Binding this target means satisfying two kinds of surface at once. Greasy patches sit on its helices and on a strand, and they call for side chains that exclude water. Around them lie arginines and acids, which repel a badly placed charge and reward a well-placed one, and to one side is a proline-containing loop with exposed backbone. The binder has to cover the first without offending the second.

The target is an ABM domain-containing protein from Rhodopseudomonas, and the binder is a 92-residue helical minibinder. The structures here are models and the outcomes are scores computed from them; nothing has been measured, so whether any of these designs really binds is unknown.

Target sequence: METDQARAIHLKLRCRGPDGQDLIDYLREAAPFYQELPGVTIRLLRNVERPGEFVEIVEYATREAFDADQIRIAEDQQMLKLLGRWRALLTDPPVVEHYEDISTSIG

Starting binder sequence: SARDFADIFPAVLYARWYLDILEDDDDNEEVIRELRELREYTREALRRVVDLLEELAEDGDDSREYNILSHFKNALRRTLDHIDEMLEEREQ

Predicted structure:
Amino acid sequence: METDQARAIHLKLRCRGPDGQDLIDYLREAAPFYQELPGVTIRLLRNVERPGEFVEIVEYATREAFDADQIRIAEDQQMLKLLGRWRALLTDPPVVEHYEDISTSIG
Amino acid sequence: SARDFADIFPAVLYARWYLDILEDDDDNEEVIRELRELREYTREALRRVVDLLEELAEDGDDSREYNILSHFKNALRRTLDHIDEMLEEREQ
């Protein structure tokens, strides 16, 4: 049944360059801006076997945070500028998966 | 539904990503061909958003989904305008 649950977006990324250092540098700068929106948290995972590949995880504490970030991604001029820089770091289109956090369903 | 919405965001992200790639590519004939394909892809995504908005409008326009999809509709229209502009420049 639908609840007002936390959400996450997983972005599987393949980056230009040998170790994806440009993505790390980008997020060091950009993640604070992303997280200014209440309820948004950024995590970054690097594939240990393929170091130029990452999963960027955007966690939303509430549905409201998710909805607000979707509008920001579509319309906010600073976010559009940042996303343009982000896209330039990738060799392939990101693979995007959307999740609801159903951890309360397991205790 | 949440699944229909989830399909639209990836389509917007892909279209913007590929458009950025093509903007910097110097192979004019290949870029024109790829822009035409991207235009059709983007038009299909826009049609899906419009269809979803029409479905939601049966209940008025006060849903959060309606508002978010309206913003993605505008983003897709802007992407299509950009594709058309690039085609005009390259087809001269």

Two binder helices make the contact. In helix 1, F5 covers the target's F66, F9 reaches I73 and V96, and W17 lies over R87 and the loop residues T91, D92 and P93. In helix 3, F72 packs against Q70 and A74, while H71 and R78 engage E75. This is the first template, and each design below is compared with the best one so far.

What happens with P to K at position 10, in the first half of helix 1? The substitution is predicted to be tolerated, with no real change in the score, and the template stays as it is. P10 rests on the target's V96, and K10 does the same, probably because lysine's long carbon chain can stand in for the proline ring. Elsewhere, binder R64 gains a salt bridge with target D4, while L13 loses P94 and I68 loses I71.

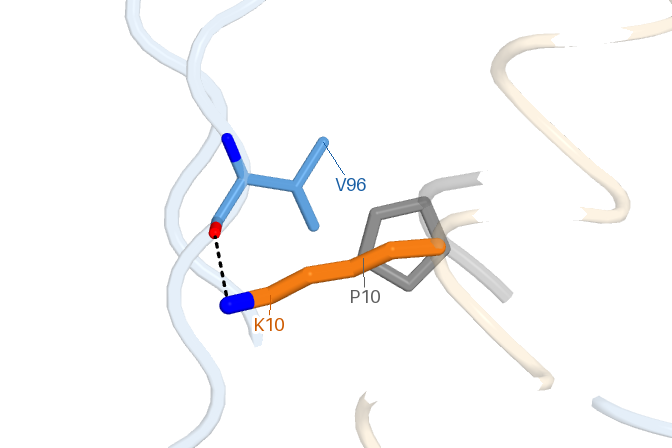
P10K in close-up, with the old side chain in gray, the new one in orange and the target's V96 in blue. These views use one predicted model apiece and draw its polar contacts as dashes; only those that persist from model to model count as bonds in the text.

Can the far end of helix 1 take D to Q at position 20 together with I to D at position 21? Predicted affinity is about the same, so the template is kept. D20 forms a salt bridge with the target's R87, and Q20 gives that up to pack on L80. I21 has almost no contact to lose, and D21 finds none. The whole pose shifts, and R16 moves from R87 to L80. The lost salt bridge may simply be offset by the new packing, though the contacts can't prove it.

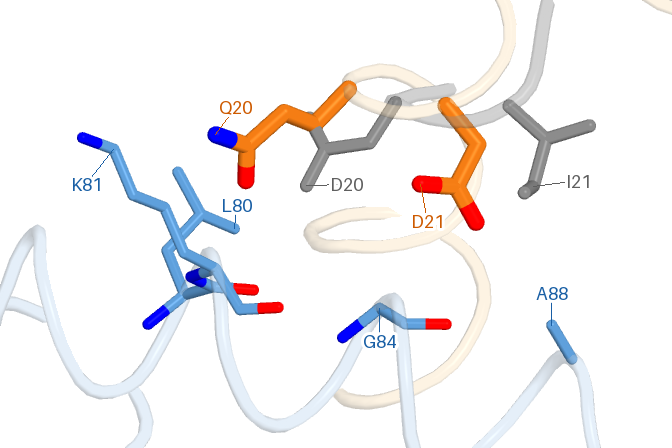
D20Q and I21D near the target's L80, K81, G84 and A88.

How does a triple substitution fare: P to V at position 10, W to Y at position 17, and H to F at position 71 in helix 3? It is expected to be a far weaker binder, and the template is unchanged. The model no longer settles on a reliable arrangement, so the new side chains have no contacts worth reading. In the template, P10 covers V96, W17 covers R87 and the loop, and H71 packs on I71 and E75 with an H-bond to E75. Any of the three changes, or their combination, could be responsible.

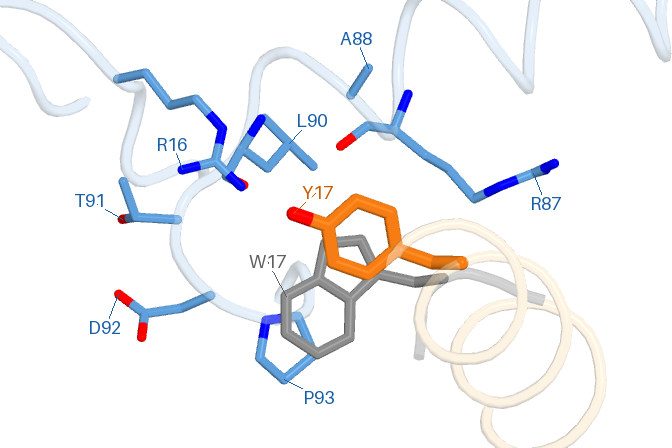
W17Y, one of the three substitutions, beside the target's R87, T91, D92 and P93.

What does A to N do at position 6, near the start of helix 1? The design is superior by the score, and it becomes the new template. A6 only touches the target's H98. N6 packs on E97 and forms an H-bond to the backbone of H98, so a plausible reason is that a small polar side chain can use the strand's exposed backbone where alanine cannot. F5 also gains contact with I9 and H98, although L13 loses P94 and I68 loses I71.

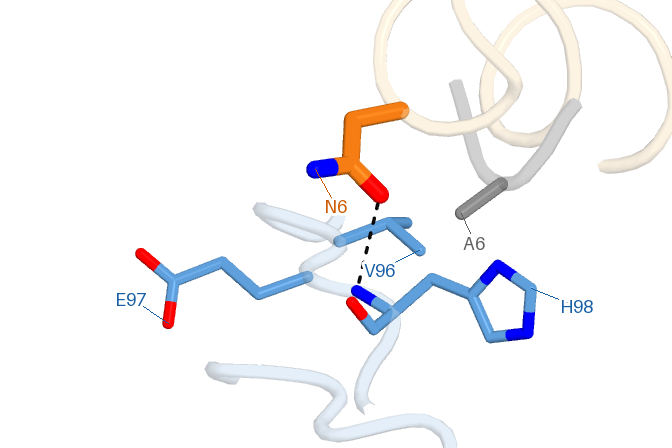
A6N beside the target's strand residues V96, E97 and H98.

Is R needed at position 16, midway along helix 1, or will S do? The substitution is predicted to be damaging, and the template with N6 carries on. The contacts don't explain this: R16 has no steady partner in the template, whereas S16 packs on the target's R87. The swap removes a long, charged side chain, but nothing in the modelled interface shows why that should matter.

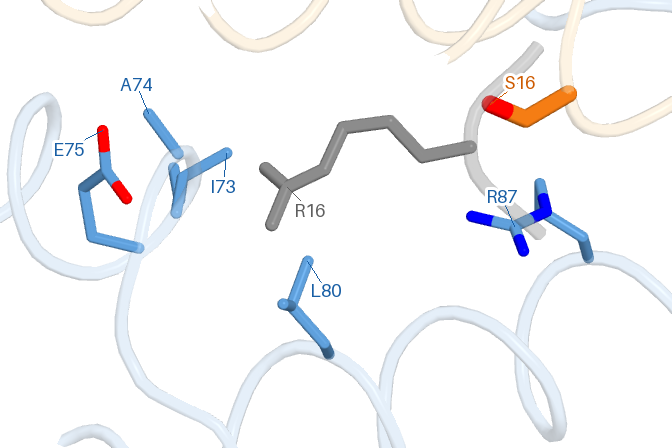
R16S in close-up, with the target's E75, L80 and R87 among the residues drawn.

Does L to F at position 13, also in the middle of helix 1, fill the interface better? The design is far inferior by the score, and the template holds. L13 packs on the target's W86. With F13 the model gives no dependable placement, so there are no new contacts to compare. One inference is that the bulkier ring does not fit where leucine does.

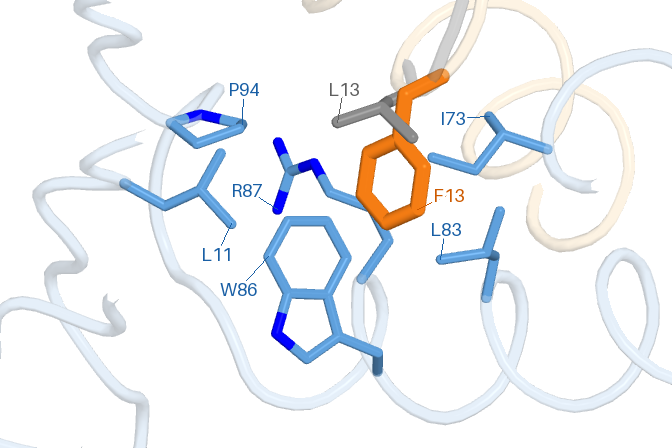
L13F near the target's L11, I73, W86 and P94.

What if F becomes R at position 5, near the start of helix 1, while E becomes D at position 65 in helix 3? Predicted affinity is lower, and the template is retained. F5 packs on four target residues, I9, F66, Q70 and H98. R5 trades that for a salt bridge with D67, but it also sits close to the like-charged R7 and R63. D65 gains a salt bridge with R63. The lost greasy packing and the crowding of positive charge may outweigh the new salt bridges, though the two substitutions can't be separated here.

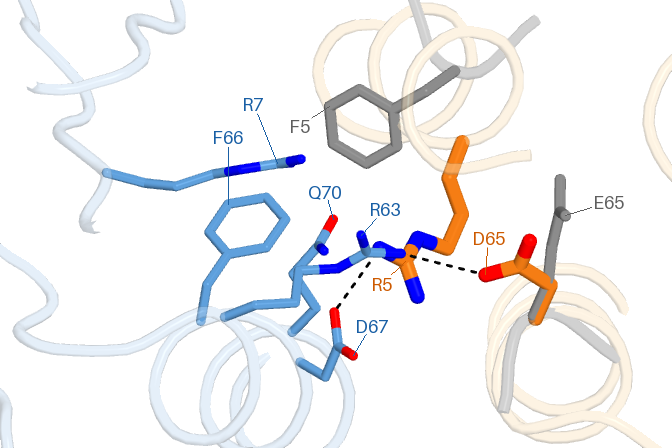
F5R and E65D among the target's R7, R63, F66, D67 and Q70.

Does I to E at position 21, towards the end of helix 1, make a difference? It is predicted to be neutral, so the template does not change. I21 has no steady contact with the target, and E21 only grazes A88. With so little at stake on either side, a flat result is unsurprising. F5 does lose I9, and N6 loses its H-bond to the backbone of H98, while A75 gains A74.

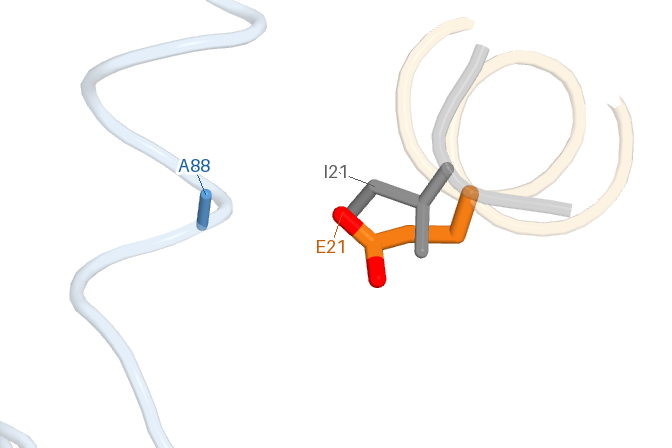
I21E beside the target's A88.

Can helix 3 accommodate a larger aromatic, with F to W at position 72? The substitution is predicted to be tolerated, and the score barely distinguishes it from the template, which stays. F72 packs on the target's Q70 and A74; W72 keeps A74 and exchanges Q70 for I73. Both are large and aromatic, which probably explains the near tie. Some contacts around F5 and N6 are lost, while L13 and I68 gain P94 and I71.

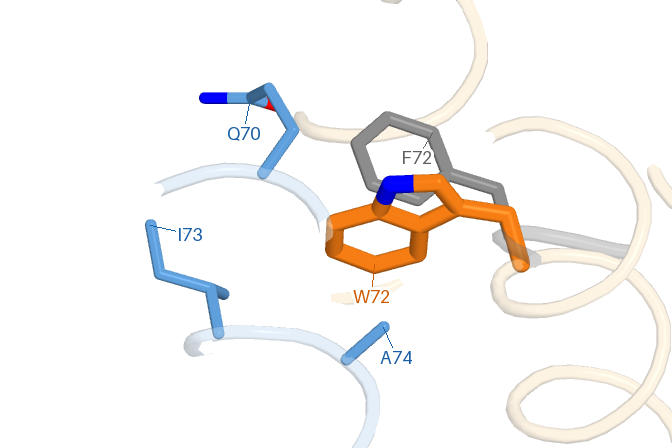
F72W over the target's Q70, I73 and A74.

How do three substitutions in helix 1 work together: F to R at position 5, P to K at position 10, and W to Y at position 17? The combination is expected to be a stronger binder, and it becomes the template. R5 again gives up packing on I9, F66, Q70 and H98, this time for a salt bridge with D67 and an H-bond to Q70, with R63 still a like-charged neighbor. K10 keeps V96 and adds an H-bond to its backbone. W17 packs on R87 alone, while Y17 packs on R87, D92 and P93 and forms an H-bond to the backbone of D92. The added polar contacts may help, but no single substitution can claim the gain.

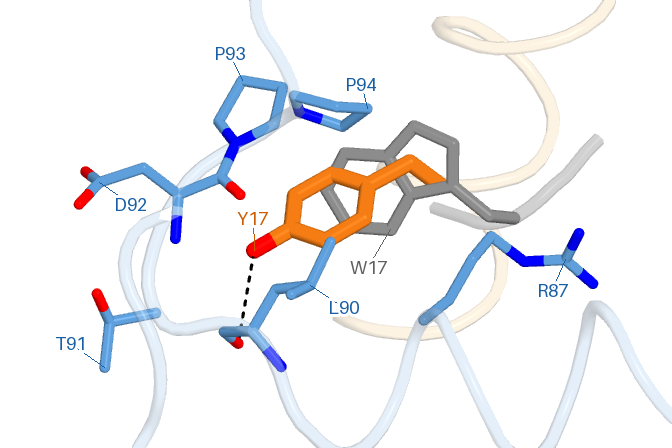
W17Y, one of the three substitutions, beside the target's R87, D92, P93 and P94.

What does A to E do at position 2, at the very start of helix 1? It is predicted to be advantageous, and the design takes over as the template. A2 has no steady contact with the target, whereas E2 forms a salt bridge with R7. Placing a negative charge by an arginine is the likely reason. K10 also picks up packing on H98.

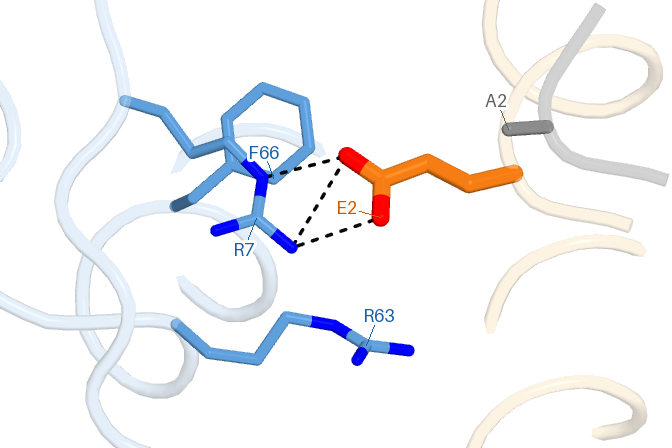
A2E near the target's R7, R63 and F66.

Would a charged side chain serve at position 72 in helix 3, with F to E? Predicted affinity is far lower, and the template stands. F72 packs on Q70 and A74; E72 keeps only an H-bond to Q70. Since tryptophan is tolerated here, the likely problem is the loss of a large, greasy ring. R5 also loses its H-bond to Q70, and K10 loses H98.

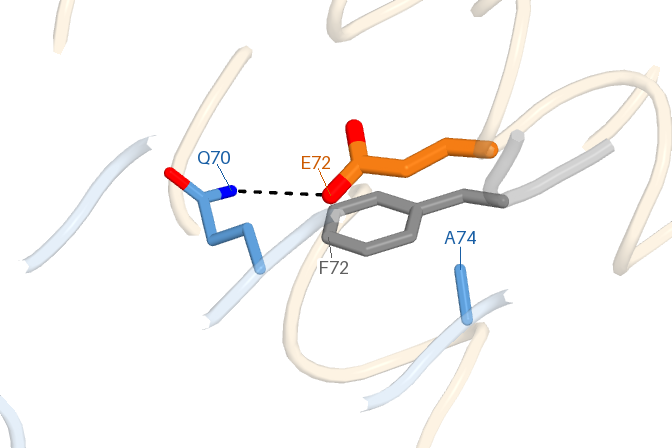
F72E beside the target's Q70 and A74.

Can position 17, in the second half of helix 1, switch from Y to R? The design is expected to be a much weaker binder, and the template remains. Y17 packs on R87, L90, D92, P93 and P94 and has an H-bond to the backbone of D92. R17 packs only on G84 and R87, so it abandons the loop and brings a positive charge to an arginine. Either could plausibly hurt. K10 and Y18 lose contacts as well.

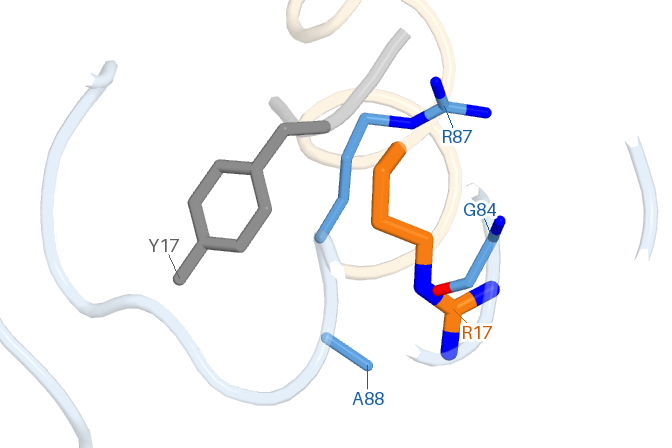
Y17R near the target's G84, R87 and A88.

Does Y17 need its hydroxyl, or is Y to F at position 17 enough? The two are level by the score, so the template is kept. F17 packs on the same five residues, R87, L90, D92, P93 and P94, and loses only the H-bond to the backbone of D92. The aromatic ring therefore seems to matter more than the hydroxyl.

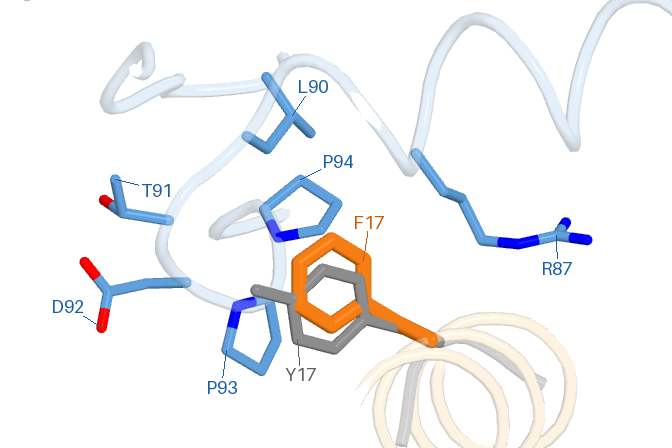
Y17F over the target's R87, L90, D92, P93 and P94.

What comes of F to W at position 9 in helix 1, paired with N to K at position 67 in helix 3? The pair is superior by the score and becomes the template. F9 packs on I9, Q70 and I73; W9 keeps Q70 and I73 and exchanges I9 for H98. N67 barely meets I71, and K67 has no steady contact. The larger aromatic surface is a reasonable explanation, but the pair was not split, so lysine's share is unknown.

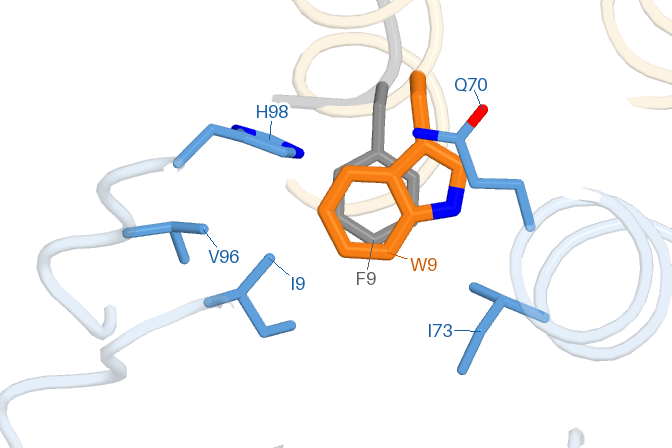
F9W among the target's I9, Q70, I73, V96 and H98.

Could position 16 in helix 1 be greasy instead, with R to L? The substitution is predicted to be damaging, and the template stays in place. R16 packs on the target's R87 despite the like charge, and L16 packs there too without that charge. Relief from repulsion brings no predicted benefit. Y14 loses its H-bond to the backbone of P94, yet W9 and L13 gain packing, so the contacts give no clear reason.

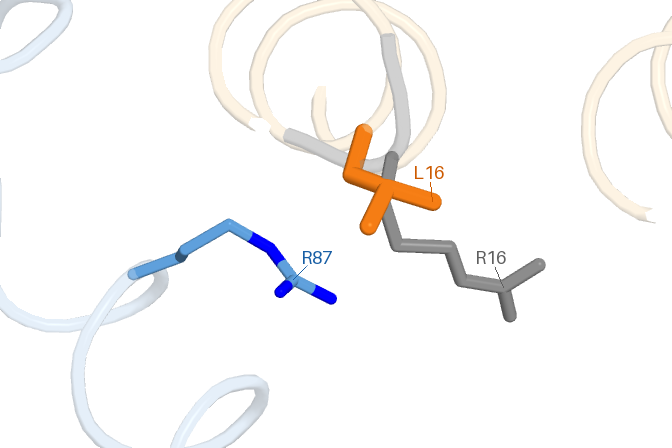
R16L beside the target's R87.

The overall best is therefore the design carrying A2E, F5R, A6N, F9W, P10K, W17Y and N67K, which is predicted to be a far stronger binder than the starting one.

Final binder sequence: SERDRNDIWKAVLYARYYLDILEDDDDNEEVIRELRELREYTREALRRVVDLLEELAEDGDDSREYKILSHFKNALRRTLDHIDEMLEEREQ

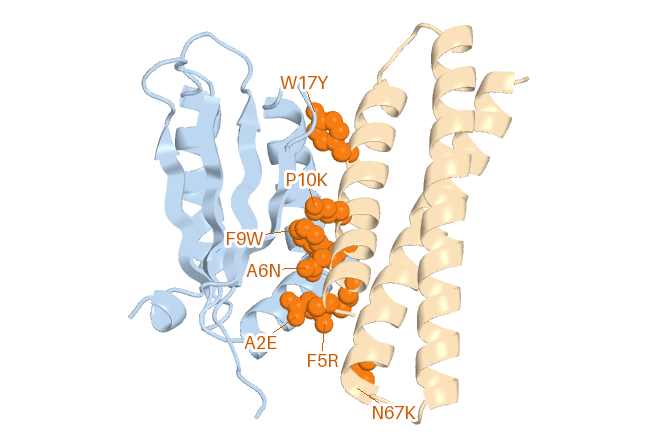
The whole complex, with the target in pale blue, the binder in pale orange and the side chains that differ from the start as orange spheres.

What does this target want from a binder? The predictions favor an aromatic side chain at position 17, over R87 and the proline-containing loop: tyrosine and phenylalanine score alike, and arginine is strongly disfavored. They also favor a large aromatic at position 72, against Q70 and A74, where phenylalanine and tryptophan are equivalent and glutamate is not. Leucine suits position 13 better than phenylalanine. Tryptophan at position 9 looks promising, with the caveat that it arrived alongside N67K.

At the rim, polarity pays when it has a partner. Glutamate at position 2 answers R7, and asparagine at position 6 suits the strand around H98. Lysine at position 10 is neutral alone and part of a successful trio. Arginine at position 5 is harder to judge, since it belongs to one losing combination and one winning one. Arginine at position 16 is worth keeping, because both serine and leucine are predicted to be worse, even if the contacts don't say why. Positions 20 and 21 appear forgiving.

The things to avoid are a charge in place of the aromatic at 72, arginine at 17, and the assumption that a new contact guarantees a better design.